Mutating a nanobody against a clostridial LysR-type helix-turn-helix protein

The target was a protein from Clostridia containing a LysR-type helix-turn-helix domain, and the sequence used may represent only one domain of it. The binding site spanned a helical surface and the neighbouring N-terminal stretch. All structures and binding changes described here were computed, and none was checked by experiment.

Target sequence: MYNLKYKIWLDNDGKVFGQGPYELLVRVKEKGSLSEAAKSMDMSYNKAFNLIKNIEGRLGFSLIKSKTGGVGGGFSLLTDDAENLLQTYAKFYKECEEALNNIFNKYFT

Starting nanobody: EVQLVESGGGLVQAGESLRLSCAASGSLFIISQMGWYRQPPGKQREGVAAIDINNGINYAESVKGRFAISKANAKNTVYLQMNSLRPEDTAVYYCKVQRFNTDYWGQGTQVTVSS

In silico complex, binder last:
């Protein structure tokens, strides 16, 4: 019994976006904090911050905004552009999964 | 993260049936595959049955016609119905879930089939 494994990422003269950045942003959305999202992935805050800034530079738009003020203090939110990117990538990835599993099943099951 | 909890293992006599369950929780956004693996005593872990995102099903040759995999998407649960059990089906049974390119494994549940 075989299993299908593969890697997919978006590239523009270097890796722009993929599974790792996707997972990090999903956890920022769930936890409201880049620090907590990074911690949950065994990633230092500085590594997570630099990853996001490099991606933002390649994309040409911001992914995370800090919300300051208020009684609870500051926290991290996704930008509307980041939300749209997550939604688009998830739909793209799901369609890739469906197509690749159909092809795999033709040849190896 | 994805957490998996298996249940339904136990000791049975040859010819009897068992049903294994595996409940998945955590970040379940895109699950490409759910399945069952087993490790017989003193042997390597081997695939038993898998069901993919398109409900495509794959069985190990040794269990075809005896075992049936199914899933309940609303409950994020995969099942293994094991009929006509044989002593050689004795193993620790593991649930596996594939999310993105990462495999998540359960802790295992013992199935023992006496002759």
């Amino acid at each position: 019994m075989y299993n299908l494994k593969y890697k997919i990422w978006l590239d523009n003269d270097g890796k722009v976006f993929g599974q790792g950045p996707y997972e990090l942003l999903v956890r920022v959305k769930e936890k409201g904090s880049l620090s907590e999202a990074a911690k949950s992935m065994d990633m230092s805050y500085n590594k997570a911050f630099n990853l996001i800034k490099n991606i933002e530079g390649r994309l040409g738009f911001s992914l995370i905004k800090s919300k300051t003020g208020g009684v609870g203090g500051g926290f991290s939110l996704l930008t509307d552009d980041a939300e749209n990117l997550l939604q688009t990538y998830a739909k793209f990835y799901k369609e890739c999964e469906e197509a690749l599993n159909n092809i795999f099943n033709k040849y190896f099951t | 993260e994805v957490q998996l909890v298996e249940s339904g293992g136990g000791l049975v006599q040859a010819g009897e049936s068992l049903r294994l369950s595996c409940a998945a929780s955590g970040s379940l956004f895109i699950i490409s595959q759910m399945g069952w693996y087993r490790q017989p005593p003193g042997k390597q872990r081997e695939g038993v049955a898998a069901i993919d995102i398109n409900n495509g099903i794959n069985y190990a040759e040794s269990v075809k016609g005896r075992f049936a995999i199914s899933k309940a998407n609303a409950k994020n649960t995969v099942y293994l119905q094991m009929n006509s059990l044989r002593p050689e089906d004795t193993a620790v049974y593991y649930c596996k879930v594939q999310r993105f390119n990462t495999d998540y494994w359960g802790q295992g549940t013992q199935v023992t089939v006496s002759s």

Residues are numbered sequentially along each chain, without an antibody numbering scheme. Each round added two mutations to the best design so far, so their separate effects could generally only be inferred.

Round 1 introduced N58L and N101I. Asn58, in CDR2, lay against target Met1 and Thr109, while the binder's Asn101, in CDR3, touched target Tyr6 and hydrogen-bonded to its backbone. The pair was predicted to make a far worse binder. No reliable pose emerged, but isoleucine cannot form a side-chain hydrogen bond, which may have contributed.

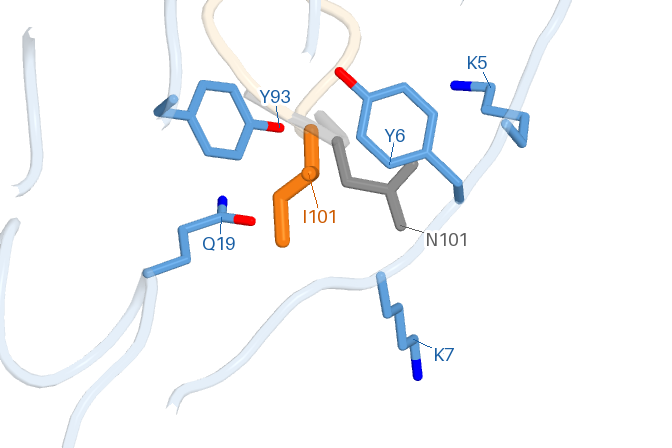
N101I near target Lys5 and Tyr6, overlaid on the earlier pose, with the old side chain gray, the new one orange and target residues blue. In every panel, a dashed line is a polar contact in that particular model; only those that persist from model to model count as bonds in the text.

Round 2 combined D52Y and N54L in CDR2. Asp52 touched target Asn101 and hydrogen-bonded to target Asn105; Asn54 hydrogen-bonded to target Asn102 and the Glu98 backbone. In predicted binding, the starting design held a large advantage. The variant could not be placed confidently, perhaps because greasier side chains suited this polar helix face poorly.

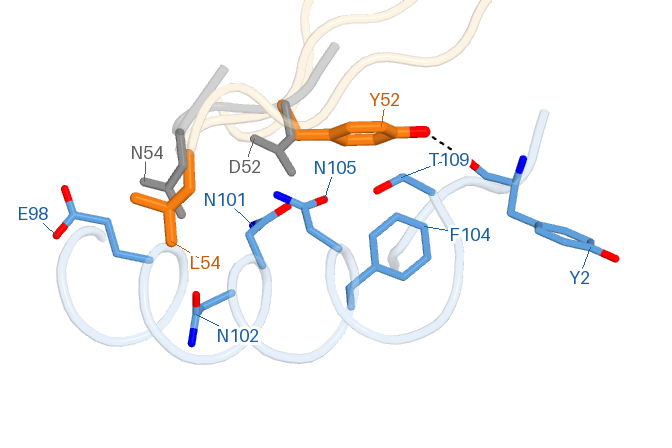
D52Y and N54L near target Glu98, Asn101, Asn102 and Asn105.

Round 3 paired I53L with N54R. Ile53 rested on target Lys94, Glu97 and Glu98, beside the hydrogen bonds of Asn54. Computation placed the variant far below the starting design, with no dependable pose. Although arginine complements glutamate in charge, its length may have prevented it from replacing a short link to the backbone.

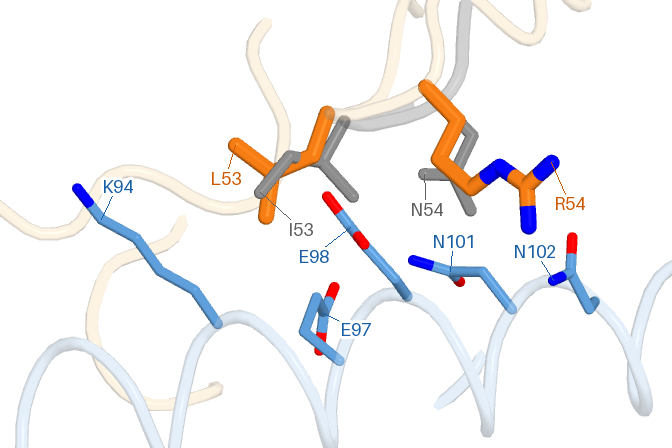
I53L and N54R near target Lys94, Glu97 and Glu98.

In round 4, D52Q lengthened and neutralized the partner of target Asn105, and K96P replaced a CDR3 lysine that grazed target Asn3. The expected result was a far worse binder, and its pose was uncertain. Proline lacks a backbone amide hydrogen and may have distorted the base of CDR3.

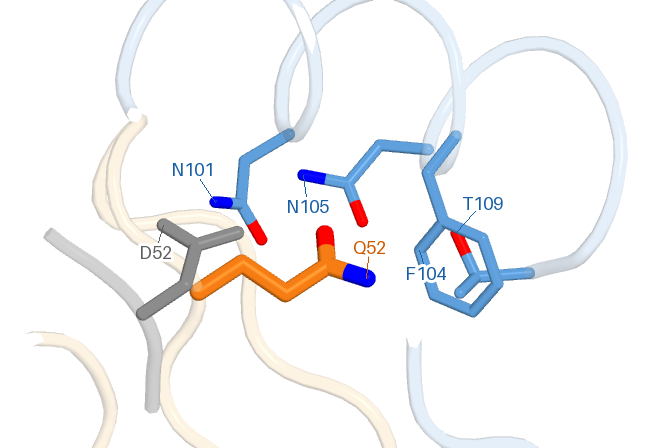
D52Q near target Asn101 and Asn105, overlaid on the earlier pose.

Round 5 tested S27G and F100Y. Ser27, in CDR1, only brushed target Glu30, whereas Phe100, in CDR3, nestled against target Gln19, Tyr22 and Tyr93. The predicted comparison favored the starting design. The nanobody adopted a different pose, with Tyr100 against target Glu23 and Met41 and no lasting contact from Gly27. The added hydroxyl may have been awkward at the original site.

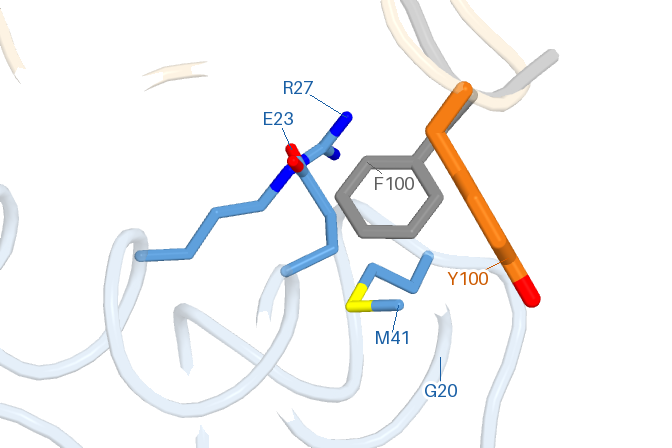
F100Y near target Glu23 and Met41, with the old binder overlaid on the new pose.

Round 6 brought in S32R and N54R. Ser32, in CDR1, lay just within reach of target Glu97, and Asn54 bonded to target Glu98 and Asn102. The variant was computed to fall far below the starting design and had no convincing pose. Nearby acidic residues were apparently not enough to accommodate two long, positive side chains.

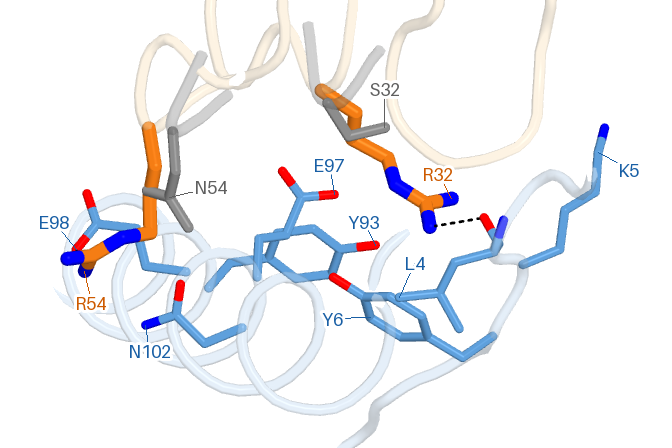
S32R and N54R near target Glu97, Glu98 and Asn102.

Round 7 made S27V, at the glancing contact with target Glu30, and D52S, at the hydrogen bond to target Asn105. Modelling gave a far worse binder without a trustworthy pose. Serine may have been too short to stand in for aspartate, and valine offered glutamate no polar partner.

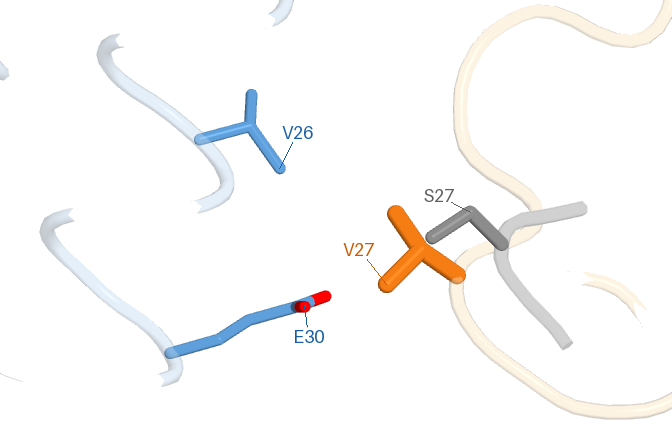
S27V near target Val26 and Glu30.

Round 8 coupled S27R, beside target Glu30, with F100Y, at the contact with target Gln19, Tyr22 and Tyr93. The predicted advantage went to the starting design. Tyr100 kept those neighbours, Ser32 gained a hydrogen bond to target Glu97, and Arg27 formed salt bridges with target Glu23 and Glu30. However, it also approached the target's own Arg27, and repulsion may have offset the gains. Tyrosine, shared with round 5, was another possible cause.

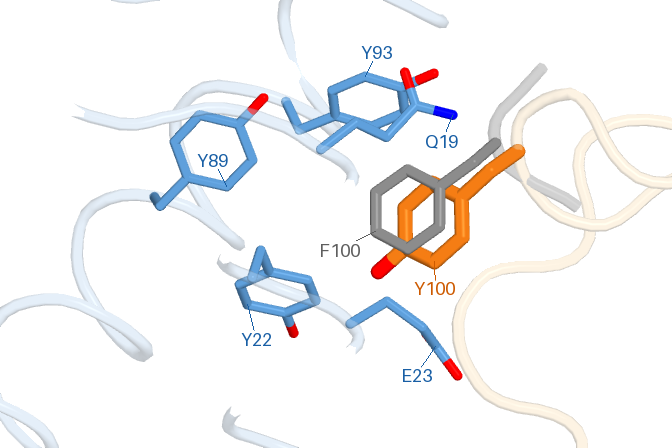
F100Y near target Gln19, Tyr22 and Tyr93.

Round 9 introduced F29S and D52P. Phe29, in CDR1, covered target Tyr22 and Ala90, and Asp52 bonded to target Asn105. The calculation put the variant far beneath the starting design. With no firm pose, the cause was unclear, though proline would remove that hydrogen bond and constrain CDR2.

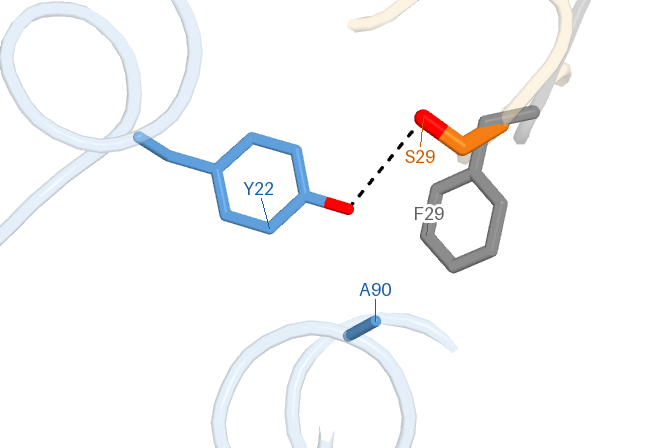
F29S near target Tyr22 and Ala90.

Round 10 combined I30L and F100M. Ile30, in CDR1, lay on target Ala90 and Tyr93, and Phe100 on target Gln19, Tyr22 and Tyr93. These mutations made for a better predicted binder, and both were carried forward. Leu30 reached target Tyr22, Ala90 and Lys94, while Met100 kept the phenylalanine's partners and hydrogen-bonded to Gln19 through its own backbone. Reshaped, more flexible hydrophobic side chains probably fitted this patch better. Elsewhere, binder Ser32 and Gln98 gained hydrogen bonds, while Tyr37 and Ile53 lost contacts.

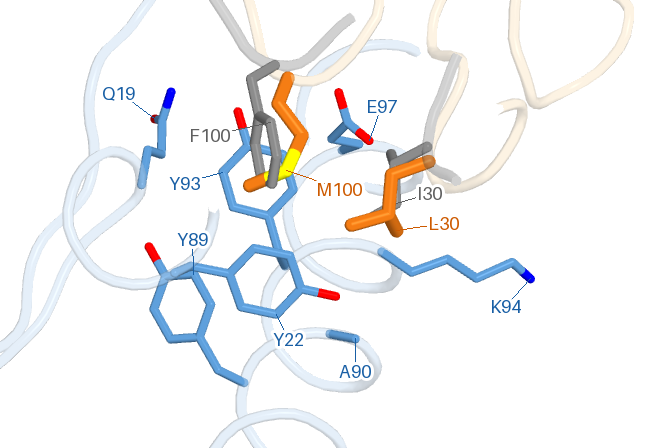
I30L and F100M near target Gln19, Tyr22, Ala90 and Tyr93.

Round 11 added A50P and D103E to this new design. Ala50, in CDR2, touched target Met1, and Asp103, in CDR3, formed a salt bridge with target Lys5. Predicted binding strongly favored the best design so far, and the variant found no reliable pose. Since glutamate preserved the charge, strain from proline was a plausible cause, although the longer acid may also have fitted poorly.

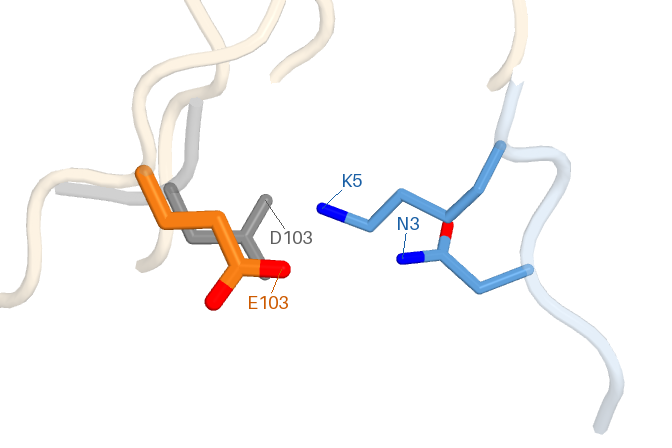
D103E near target Asn3 and Lys5, overlaid on the earlier pose.

Round 12 tested F29D and G56V. Phe29 now lay on target Tyr22 and Val26, while Gly56, in CDR2, scarcely reached target Asn105. Computation ranked the variant above the best design so far, and both mutations were kept. Val56 settled against Asn105, whereas Asp29 only grazed Tyr22. Binder Tyr37 regained a hydrogen bond to target Asn3 and Ile53 its contact with target Glu97, while the new bonds of Ser32 and Gln98 disappeared. Valine's added surface may have helped, and the aromatic ring at 29 appeared dispensable here.

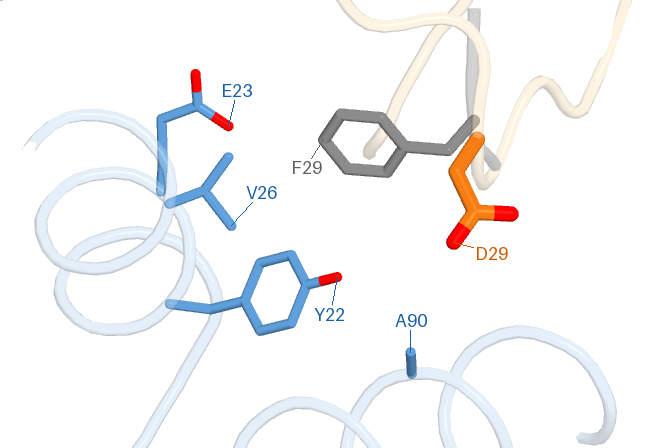
F29D near target Tyr22 and Val26.

Round 13 paired L30I with R99S. Leu30 contacted target Tyr22, Ala90, Tyr93 and Lys94, and Arg99, in CDR3, formed a salt bridge with target Glu23. A far worse binder was predicted, with no credible pose. Isoleucine had been tolerated in the starting design, so the loss of the salt bridge seemed the likelier cause.

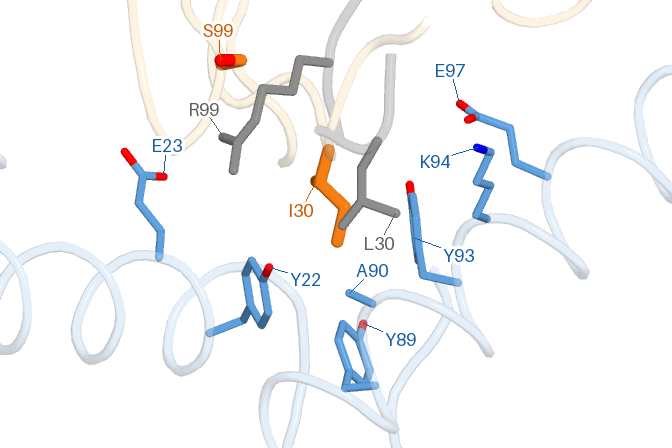
L30I and R99S near target Tyr22, Glu23, Ala90 and Tyr93.

Round 14 made D52S and N101W. Asp52 bonded to target Asn105, and the binder's Asn101 lay along target Lys5 and Tyr6, bonding to the Tyr6 backbone. The best design so far had a large predicted advantage. Both hydrogen bonds vanished: Ser52 merely touched target Asn101, and Trp101 lay against target Gln19. Leu30 and Ile53 also lost packing, and new contacts elsewhere apparently could not compensate.

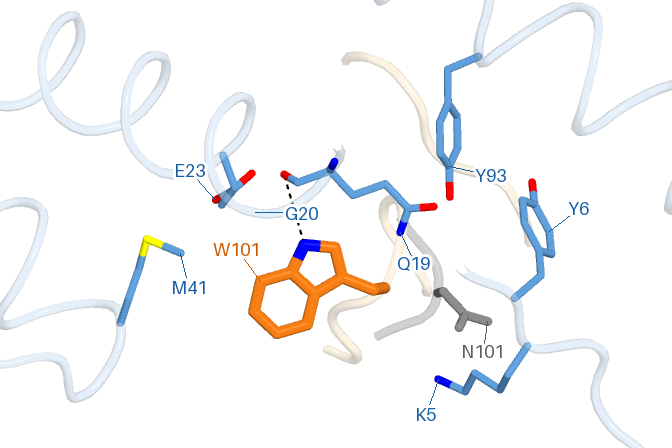
N101W near target Lys5, Tyr6 and Gln19.

In round 15, L30Y enlarged the residue lying among target Tyr22, Ala90, Tyr93 and Lys94, and Y59F altered a CDR2 residue that skimmed target Met1. The variant was modelled as falling below the best design so far. Phe59 remained peripheral, but Tyr30 retained only Ala90, suggesting that a rigid ring could not fit where leucine had.

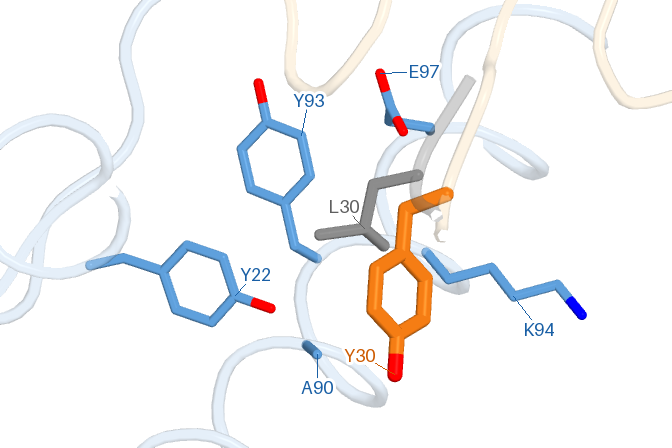
L30Y near target Tyr22, Ala90, Tyr93 and Lys94.

Round 16 combined Y59G, at the faint contact with target Met1, and D103W, at the salt bridge with target Lys5. The outcome was a worse predicted binder. Gly59 stayed marginal, and Trp103 leaned on target Asn3. Ser32 gained a bond to target Glu97, but binder Gln98 lost its bond to the target Leu4 backbone, and binder Asn101 its packing on target Tyr6. Removing the charge pair may have loosened CDR3 along this stretch.

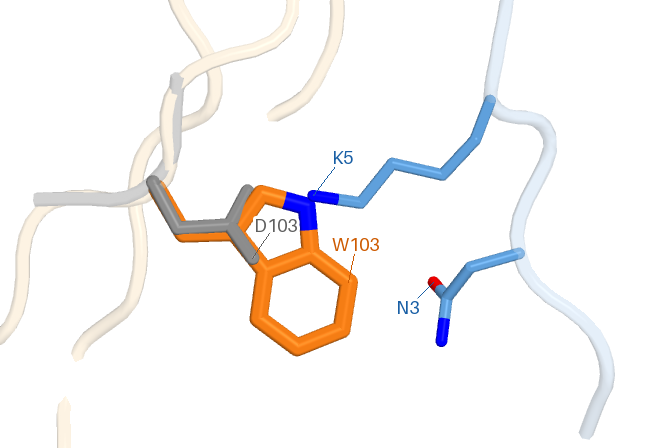
D103W near target Asn3 and Lys5.

Round 17 introduced L30N and N54R. Leu30 filled the patch around target Tyr22 and Ala90, and Asn54 touched target Glu98 and bonded to its backbone. In predicted binding, the best design so far came out well ahead. Asn30 made only faint contacts. Arg54 formed a salt bridge with Glu98, but the backbone bond was gone and Asp52 and Ile53 lost packing. The charge pair seemingly came at the expense of a close fit.

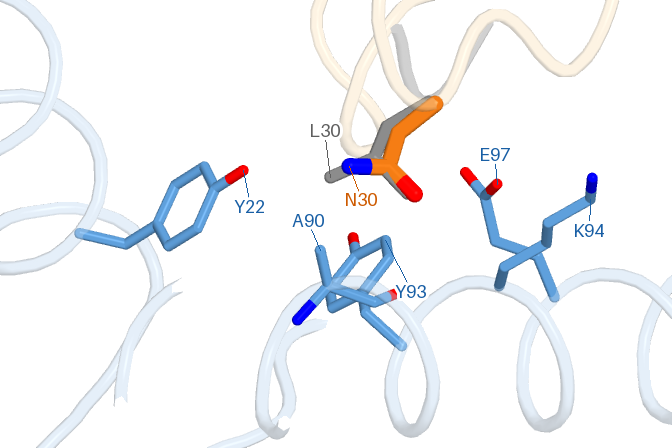
L30N near target Tyr22, Ala90, Tyr93 and Lys94.

The best design overall was that of round 12, carrying F29D, I30L, G56V and F100M. It was predicted to bind far better than the starting nanobody, although its modelled interface was only moderately certain.

Final nanobody: EVQLVESGGGLVQAGESLRLSCAASGSLDLISQMGWYRQPPGKQREGVAAIDINNVINYAESVKGRFAISKANAKNTVYLQMNSLRPEDTAVYYCKVQRMNTDYWGQGTQVTVSS

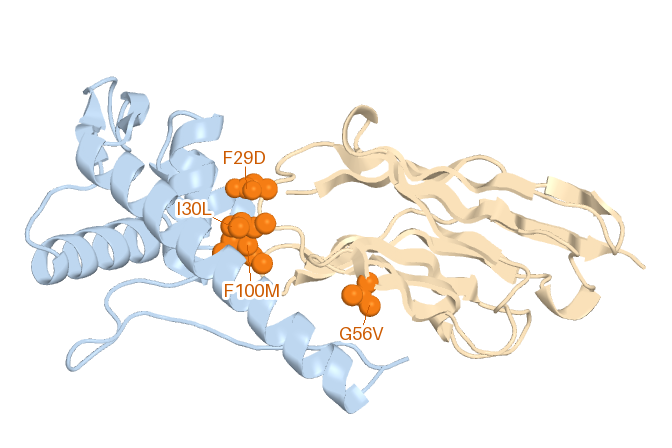
The final complex, with the target pale blue, the binder pale orange and the mutated side chains as orange spheres.

Against this target, the predictions favored flexible hydrophobic side chains, Leu30 and Met100, on the patch around target Tyr22 and Tyr93. Along the helix bearing target Glu98 and Asn105, they favored short hydrogen-bonding residues, Asp52 and Asn54, with Ile53 and Val56 packing alongside. At the target's N-terminal stretch, binder Gln98 and Asn101 supplied polar side chains that bonded to the backbone. Salt bridges joined binder Glu1, Arg99 and Asp103 to target Arg27, Glu23 and Lys5, respectively.

The predictions disfavored variants that replaced Asp52, Asn54 or the binder's Asn101, or that removed the charge at 99 or 103. They also went against tyrosine at 30 or 100, asparagine at 30, proline at 50, 52 or 96, and arginine at 27, 32 or 54, even when it made a salt bridge. Because the mutations came in pairs, these preferences remained inferences, best supported where a position was tested with several partners.